A minibinder for a DUF4440 domain-containing protein

The starting design is a 70-residue minibinder that lays its strands against a DUF4440 domain-containing protein from Paraburkholderia. Each statement about binding rests on a prediction for a modelled interface, so neither structures nor outcomes are measured.

Target sequence: MANANTDFQQFFKDREAAGQSFVNGNAGPVTRLIATRVPVTFFGPTGTVEQQAGAIAEVFRKQAAPFRRGDSELETLQVHVDSTSAYWVGIQKARVTIGNLATPMDMNLRVTELFRLEDGAWKLVHRHADPLGPRT

Starting binder: GRFTLEVVKFDADGEEWAAALIFDAETGEVVALFIFLISPDGESAEMVQPRIYRPDARGQTPTIEELNSN

Computed backbone of the complex, before any changes:
């Protein structure tokens, strides 16, 4: 039996790469991480709730589409991996250019993601994201 | 007012989008940005990203009331 922690570490590298594709306008890789089995949930950074994989995928597509170029980085605050479930809590940092606007903008989010092992593959089953506030 | 607004439309992924840029009237710098997807019929707009803020020189961002004040 494969080591769940080692398999999750490789999955999370793929998750990081999916985030980099996302900030360059391509939501395909992150969409492929969404679980195919219910329940799945997404608390989006505009305050919305989605509970269907197709709707979550459409939110990801719309959020990525205006990005022309970007760099993203994940700062891990917590991570925990069990045999069939895992969670990650952290800061998703990105610097992006939007549409035809020349000035790059920072888009930083506080993120909690939950994962489940489905048929031998780790999948995203919940994402909660909201804007990182100013530092005081 | 303290702030001015500029709306810029652009195309992405086969759809029409708008960015609303809020400028500090004194410095001319962007202090807020909103991104909207325009519906295919042009009758509605959806905010798809969180509002993006940069504090102005006074450490402030616009409120709805400040945008409406004259």
């Amino acid at each position: 039996m494969a080591n769940a922690n080692t398999d999750f570490q490789q999955f999370f590298k793929d998750r990081e790469a999916a985030g980099q594709s996302f900030v360059n306008g391509n939501a395909g890789p992150v969409t492929r991480l969404i679980a195919t089995r219910v329940p799945v949930t997404f608390f989006g950074p505009t305050g919305t709730v989605e509970q269907q994989a197709g709707a979550i995928a459409e939110v990801f597509r719309k959020q990525a589409a205006p990005f022309r170029r970007g760099d993203s980085e994940l700062e891990t605050l917590q991570v925990h991996v069990d045999s069939t479930s895992a969670y990650w809590v952290g800061i998703q940092k990105a610097r992006v250019t939007i549409g035809n606007l020349a000035t790059p903008m920072d888009m930083n989010l506080r993120v909690t993601e939950l994962f489940r092992l489905e048929d031998g593959a780790w999948k995203l089953v919940h994402r909660h994201a909201d804007p990182l506030g100013p530092r005081t | 007012g303290r702030f001015t607004l500029e709306v810029v439309k652009f195309d992405a992924d086969g759809e029409e989008w708008a960015a609303a840029l809020i400028f500090d009237a004194e410095t001319g710098e962007v202090v807020a940005l909103f991104i909207f997807l325009i519906s295919p019929d042009g009758e509605s707009a959806e905010m798809v990203q969180p509002r993006i803020y940069r504090p102005d020189a006074r450490g402030q961002t616009p409120t709805i009331e400040e945008l409406n004040s004259n």

Binder Phe10 and Ile35 rest on target Pro66 and Ile98, while binder Trp17 covers target Lys62, Ala65 and Pro66. The binder's Asp13 and Glu15 form salt bridges with target Arg61, as its Glu46 does with target Lys62. Its fourth strand runs past target Gln63 and Met107. Every candidate alters the binder and is compared with the template, the best design so far.

The first candidate carries p.Phe10Gly, p.Glu15Asp, p.Leu21Phe and p.Ile35Asn, and the calculation strongly disfavors it. No reliable binding arrangement emerges. Glycine and polar asparagine replace two greasy side chains that covered target Pro66 and Ile98, a plausible cause, though the changes cannot be separated.

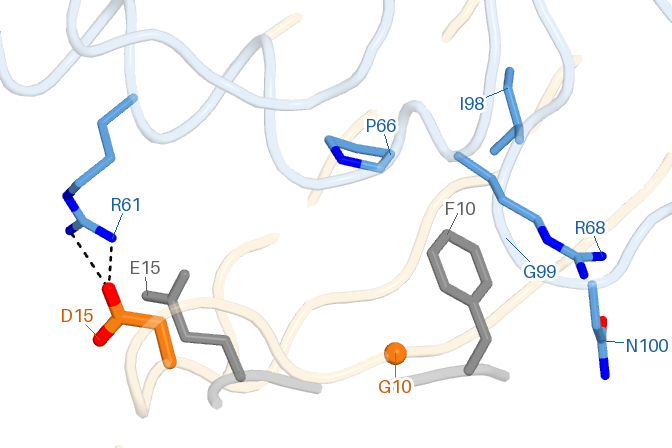
Changes p.Phe10Gly and p.Glu15Asp near target Arg61, Pro66 and Ile98, with old side chains gray, new ones orange and target residues blue. Each close-up shows one of several predicted models, with close polar atoms joined by dashes; the text goes by what most predictions agree on, which may be fewer bonds.

With p.Glu15Asp, p.Glu46Asn, p.Met47Ala and p.Arg54Ser, the design is expected to be a weaker binder. Binder Asp15 switches from target Arg61 to Lys62, which neutral Asn46 no longer holds, and binder Asp13 also releases Arg61. Leaving that arginine unpaired may be the cost, since binder Ser54 still meets target Met105.

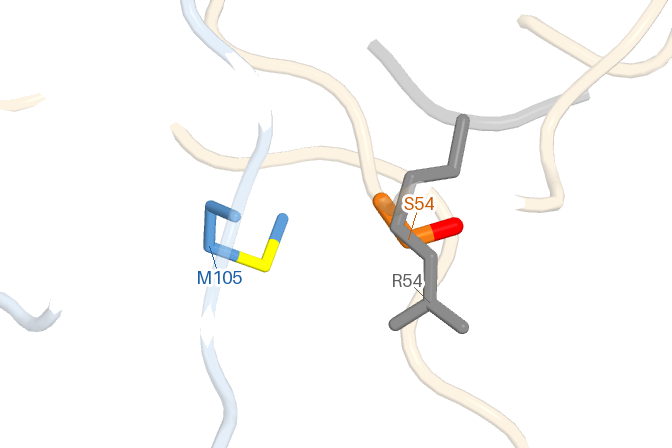
Change p.Arg54Ser beside target Met105, with the old binder laid onto the new pose.

The pair p.Val8Tyr and p.Arg51Gln is favored by the calculation. Neither old residue had a steady partner. Now binder Tyr8 reaches target Leu101, while binder Gln51 lies against target Met107 and hydrogen-bonds to the Leu132 backbone. The binder shifts, bringing its Ile52 onto target Pro134. Either change could drive the gain, and both enter the template.

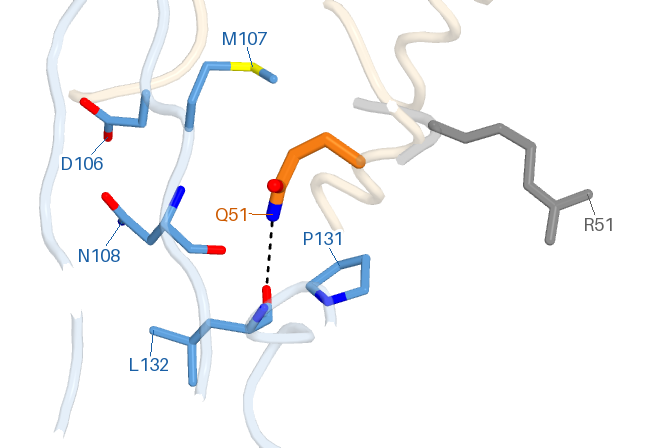
Change p.Arg51Gln near target Met107, Pro131 and Leu132.

Combining p.Ala19Met and p.Ile52Glu gives what is expected to be a much weaker binder. The model cannot place it with confidence. A charge replaces the isoleucine that sat on target Pro134, and methionine may crowd the space near target Leu101.

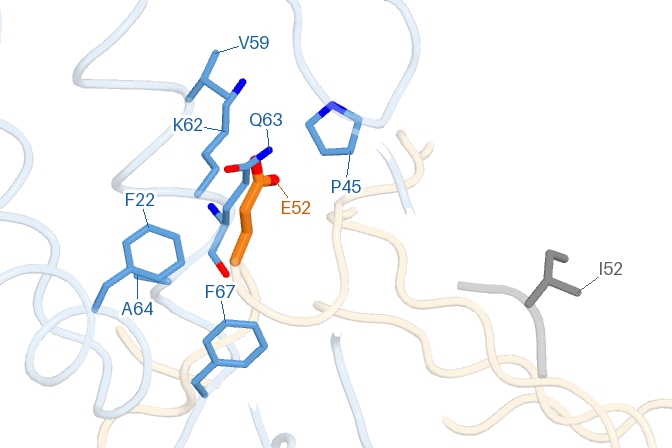
Change p.Ile52Glu laid onto the earlier design's pose, with target Phe22, Pro45, Gln63 and Phe67.

Next come p.Trp17Met and p.Asp56Trp, heavily disfavored by the calculation. Again the placement is uncertain. Binder Asp56 had no lasting contact, so suspicion falls on position 17, where flexible methionine may poorly replace a broad ring spanning target Lys62, Ala65 and Pro66.

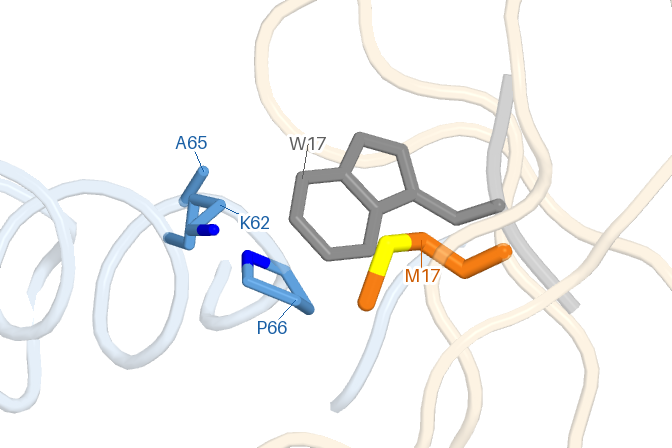
Change p.Trp17Met laid onto the earlier design's pose, beside target Lys62, Ala65 and Pro66.

The candidate with p.Asp56Gln and p.Ser69Ile is expected to bind more weakly. Neither new residue engages the target, so local contacts explain little. Elsewhere, the binder loses its hydrogen bond to target Leu132 and some packing on Met105 and Met107, suggesting an indirect effect.

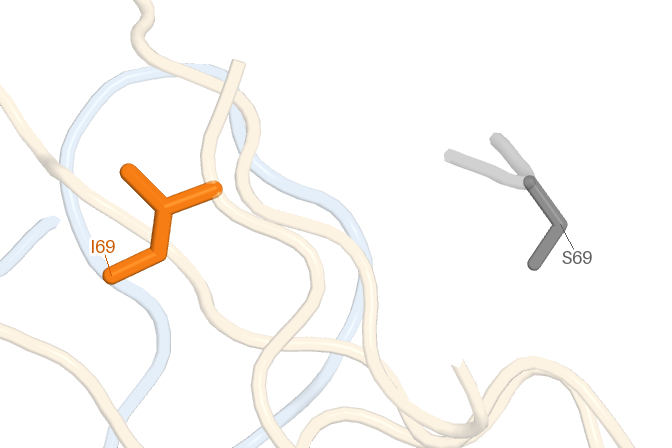
Change p.Ser69Ile, with the old binder laid onto the new pose and no target residue near enough to draw.

The calculation strongly disfavors p.Asp13Leu, p.Glu15Tyr, p.Gln49Met and p.Asp56Asn together. Both binder acids that paired with target Arg61 are gone. Binder Leu13 touches target Ala65 and binder Met49 adds target Pro45, but this nonpolar contact apparently cannot make up for the salt bridges.

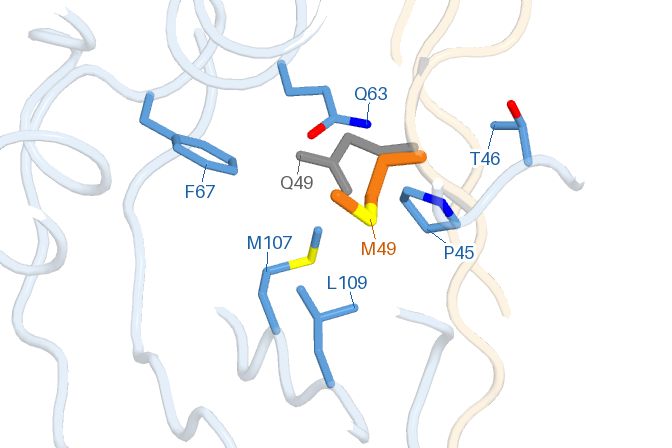
Change p.Gln49Met near target Pro45, Gln63 and Met107.

A candidate bearing p.Lys9Ala, p.Ile35Gly, p.Leu37Met and p.Arg54Trp is expected to be a far weaker binder. It has no dependable modelled position. Glycine strips away the side chain that met target Pro66 and Ile98 and may also loosen the binder's strand, although the other changes could contribute.

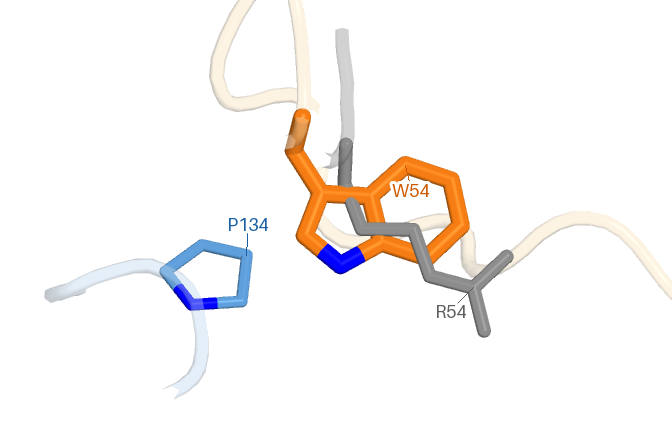
Change p.Arg54Trp beside target Pro134.

The set p.Asp13Ile, p.Glu46Asp, p.Arg54Tyr and p.Leu67Trp is also sharply disfavored by the calculation. Binder Asp46 keeps the bridge to target Lys62, but Ile13 cannot pair with target Arg61. Binder Trp67 retains target Leu101 while losing the leucine's contact with Met105 and backbone hydrogen bond with Ala102. The damage may be spread across these sites.

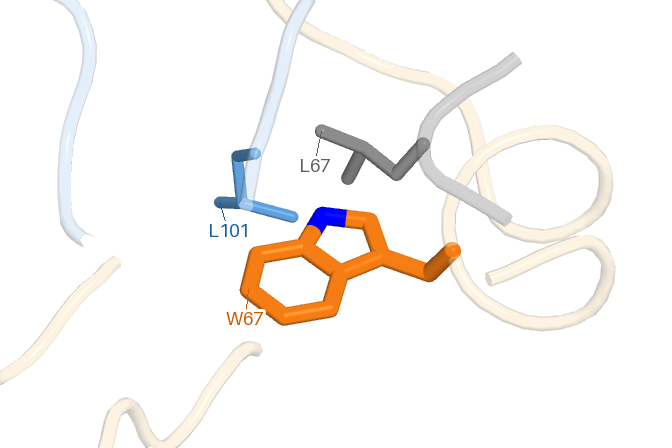
Change p.Leu67Trp beside target Leu101, with the old binder laid onto the new pose.

Making p.Phe10Tyr and p.Leu37Phe leads to a much weaker expected binder. Binder Tyr10 leaves target Pro66 and Ile98 for Gly99 and Asn100, perhaps because its hydroxyl suits that nonpolar patch poorly. Binder Phe37 stays on target Lys62, but its bulk may displace binder Trp17, which loses that lysine.

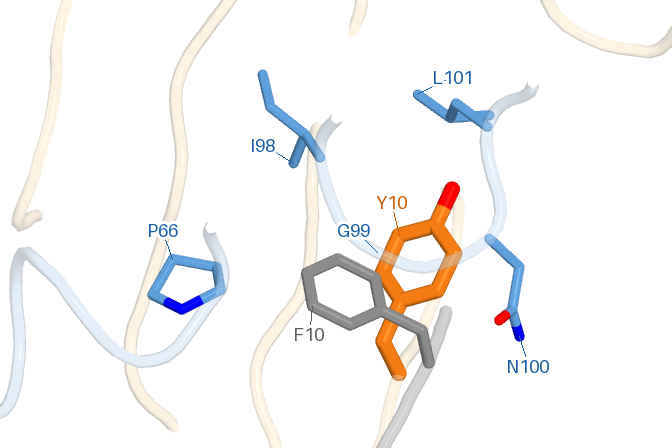
Change p.Phe10Tyr near target Pro66, Ile98, Gly99 and Asn100.

For p.Glu15Asp with p.Leu33Val, the calculation shows no real preference, and the template stays. The shorter acid still reaches target Arg61, and valine keeps target Met105 while giving up Met107. This suggests that p.Glu15Asp alone does not explain the earlier setbacks that included it.

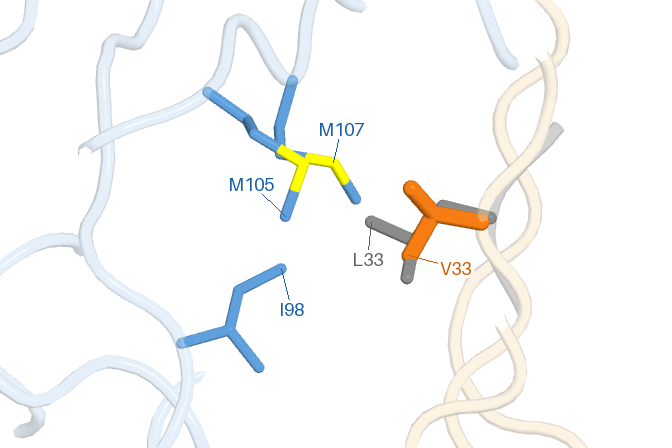
Change p.Leu33Val near target Ile98, Met105 and Met107.

With p.Glu15Lys, p.Leu33Ala, p.Gln49Val and p.Gln60Arg, binding is expected to be far weaker. Binder Lys15 puts a positive charge where an acid faced target Arg61, and both bridges to that arginine vanish. Binder Ala33 only grazes target Met105, while binder Val49 trades target Met107 for Phe67. Charge mismatch and thinner packing probably add up.

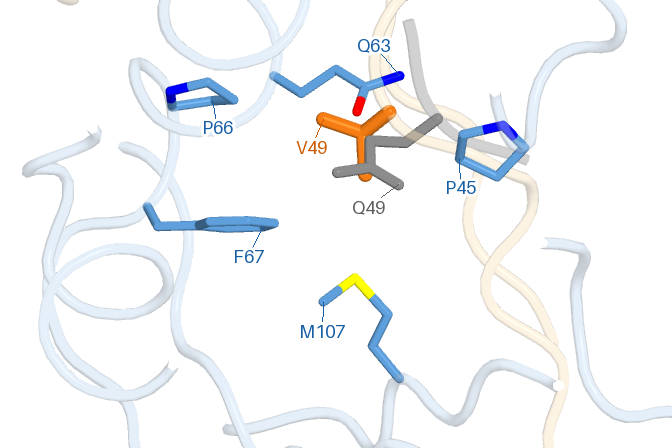
Change p.Gln49Val near target Gln63, Phe67 and Met107.

The combination of p.Phe10Tyr, p.Glu46Asn, p.Tyr53Arg and p.Asp56Tyr is strongly disfavored by the calculation. No trustworthy complex results. It alters the binder's partners for target Pro66, Lys62 and Met105 at once, so the cause is unclear, although tyrosine at position 10 again accompanies a large drop.

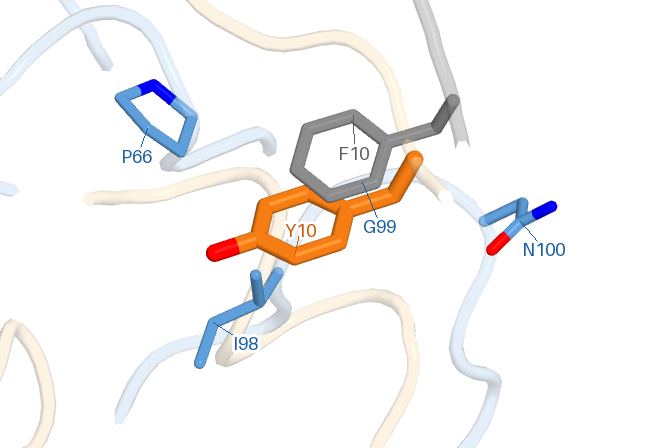
Change p.Phe10Tyr laid onto the earlier design's pose, near target Pro66, Ile98 and Gly99.

Introducing p.Ser39Ala, p.Gln49Trp, p.Ile52Thr and p.Tyr53Ser yields what is expected to be a stronger binder. Where glutamine met only target Met107, binder Trp49 also reaches Phe22, Pro45, Gln63, Phe67 and Leu109, and hydrogen-bonds to the Gln63 backbone. A large ring with a hydrogen-bond donor suits this mostly nonpolar pocket. It is the likeliest source of the gain, since binder Ala39 has no steady partner and Thr52 and Ser53 give up contacts. All four changes pass into the template.

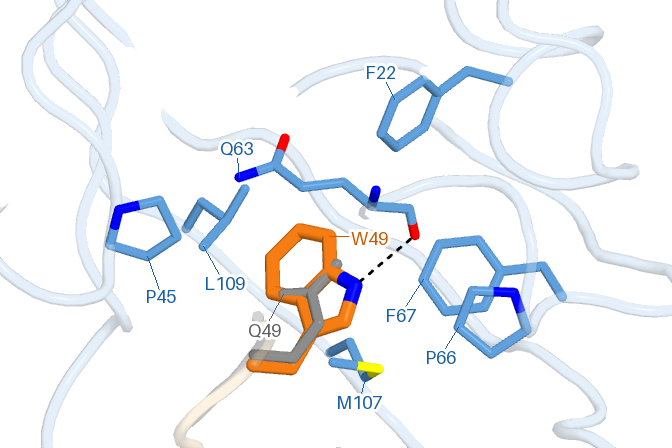
Change p.Gln49Trp among target Phe22, Pro45, Gln63, Phe67, Met107 and Leu109.

The calculation heavily disfavors the candidate with p.Phe10Leu, p.Ala12Leu, p.Leu33Ala and p.Glu46Lys. Binder Leu10 abandons target Pro66 and Ile98 for Leu101, though binder Leu12 picks up Pro66. Binder Ala33 scarcely reaches target Met105. Binder Lys46 cannot pair with target Lys62, and binder Glu15 turns to that lysine as both Arg61 bridges disappear. Any of these losses could matter.

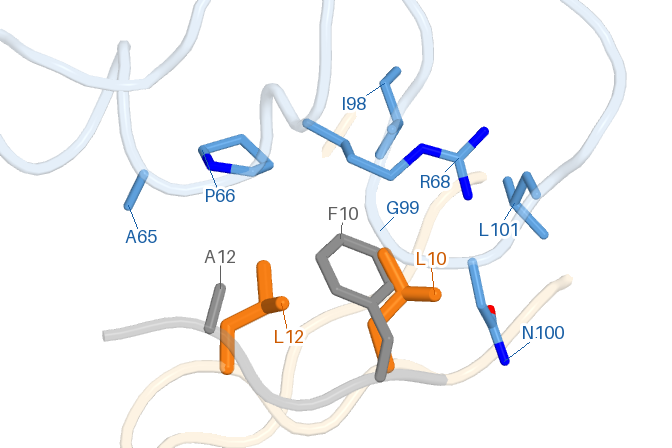
Changes p.Phe10Leu and p.Ala12Leu near target Ala65, Pro66, Ile98 and Leu101.

A candidate with p.Arg2Lys, p.Phe23Arg, p.Ser53Tyr and p.Pro55Glu is favored by the calculation. The restored binder Tyr53 again lies on target Met105 and Asp106 and hydrogen-bonds to the Asp106 backbone, beyond serine's reach. It probably accounts for the gain, as binder positions 2 and 23 make no steady contact and Glu55 only brushes target Pro134. This candidate becomes the template.

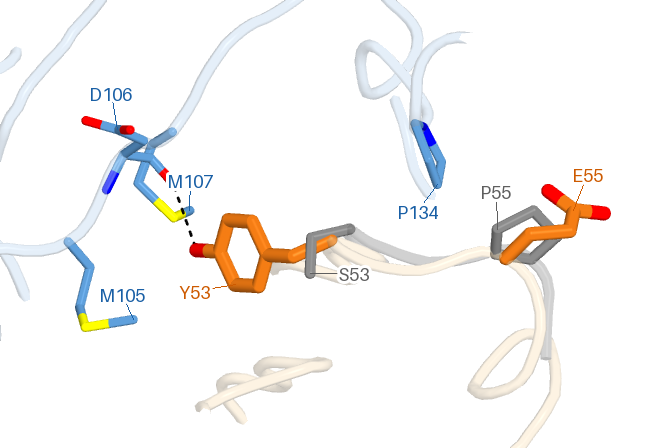
Changes p.Ser53Tyr and p.Pro55Glu near target Met105, Asp106 and Pro134.

After p.Phe10Trp and p.Glu46Gly, expected binding is about the same, so neither is kept. Unlike tyrosine or leucine, binder Trp10 retains target Pro66 and Ile98, and it adds Asn100. The bridges from binder positions 46 and 13 are lost, so either they are dispensable here or the larger ring compensates.

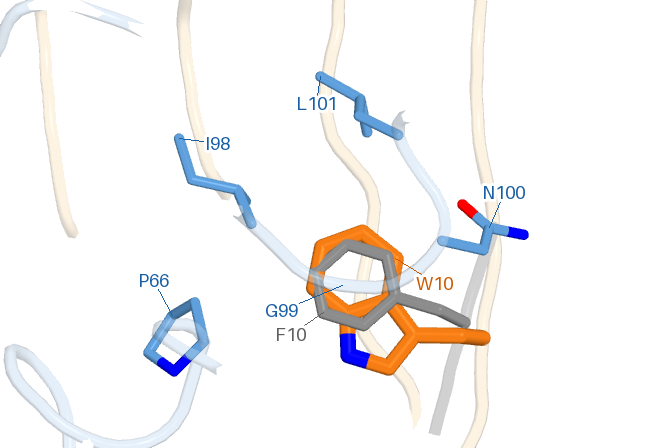
Change p.Phe10Trp near target Pro66, Ile98, Gly99 and Asn100.

The pair p.Val48Thr and p.Trp49Tyr is neither favored nor disfavored by the calculation, leaving the template in place. Binder Thr48 sits more loosely on target Gln63. Binder Tyr49 keeps target Met107 and Leu109 but loses the rest of the pocket and the hydrogen bond. A smaller aromatic ring may therefore suffice, which the lost contacts would not suggest.

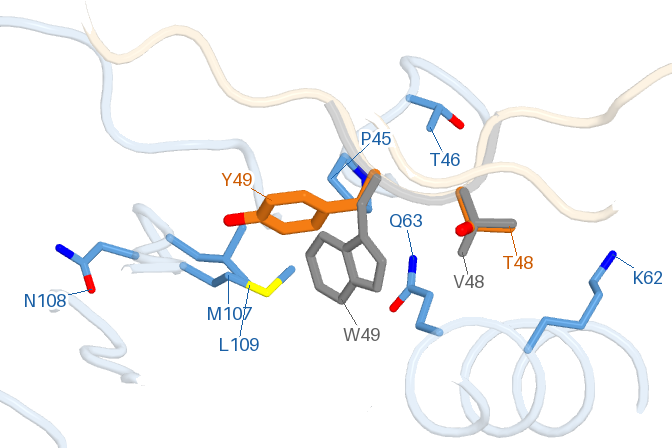
Changes p.Trp49Tyr and p.Val48Thr near target Pro45, Gln63, Met107 and Leu109.

With p.Tyr8Asp, p.Leu21Ala, p.Pro50Lys and p.Gln51Met, the design is expected to bind about as well as the template, which is retained. Binder Asp8 gains a hydrogen bond to the target Asn100 backbone, and binder Met51 adds target Pro131. Meanwhile binder Ala21 loses target Leu101, and binder Lys50 leaves target Pro45 and Thr46. Gains and losses may cancel.

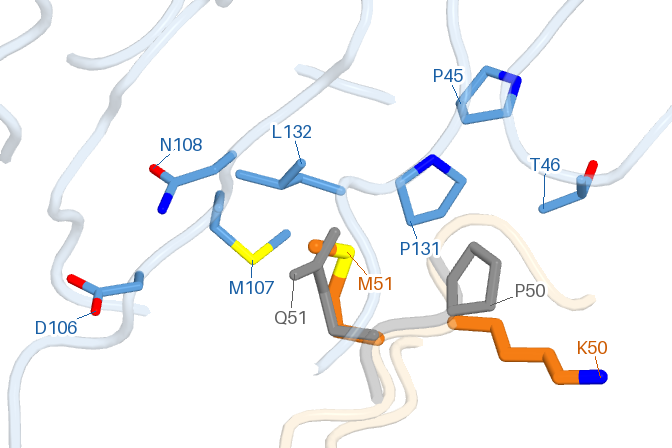
Changes p.Gln51Met and p.Pro50Lys near target Pro45, Thr46, Met107 and Pro131.

The best design overall is thus the template carrying p.Arg2Lys, p.Val8Tyr, p.Phe23Arg, p.Ser39Ala, p.Gln49Trp, p.Arg51Gln, p.Ile52Thr and p.Pro55Glu, with Tyr53 restored. Its interface is confidently modelled, and it is expected to be a much stronger binder than the start.

Final binder: GKFTLEVYKFDADGEEWAAALIRDAETGEVVALFIFLIAPDGESAEMVWPQTYREDARGQTPTIEELNSN

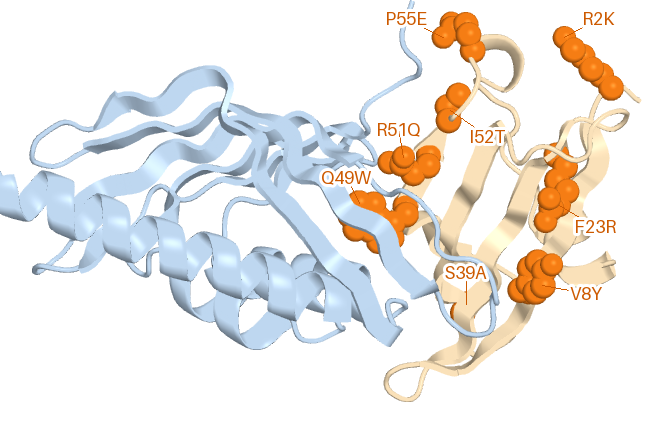
The final complex, with the target pale blue, the binder pale orange and side chains that differ from the start as orange spheres.

Although no change is tested alone, the predictions favor a binder that covers this target's nonpolar patches. They favor tryptophan or tyrosine at binder position 49, against target Met107 and Leu109, and tyrosine at 53, over target Met105 and Asp106. Around target Pro66 and Ile98, they favor phenylalanine or tryptophan at binder position 10, supported by Trp17 and Ile35. Binder position 33 accepts leucine or valine, and acids at 13 and 15 suit target Arg61, with aspartate acceptable at 15. Binder positions 8, 21, 46, 50 and 51 appear more forgiving. The predictions argue against leaving target Arg61 without an acidic partner, and against tyrosine, leucine or glycine at binder position 10, methionine at 17, alanine at 33, glycine or asparagine at 35, and glutamate at 52.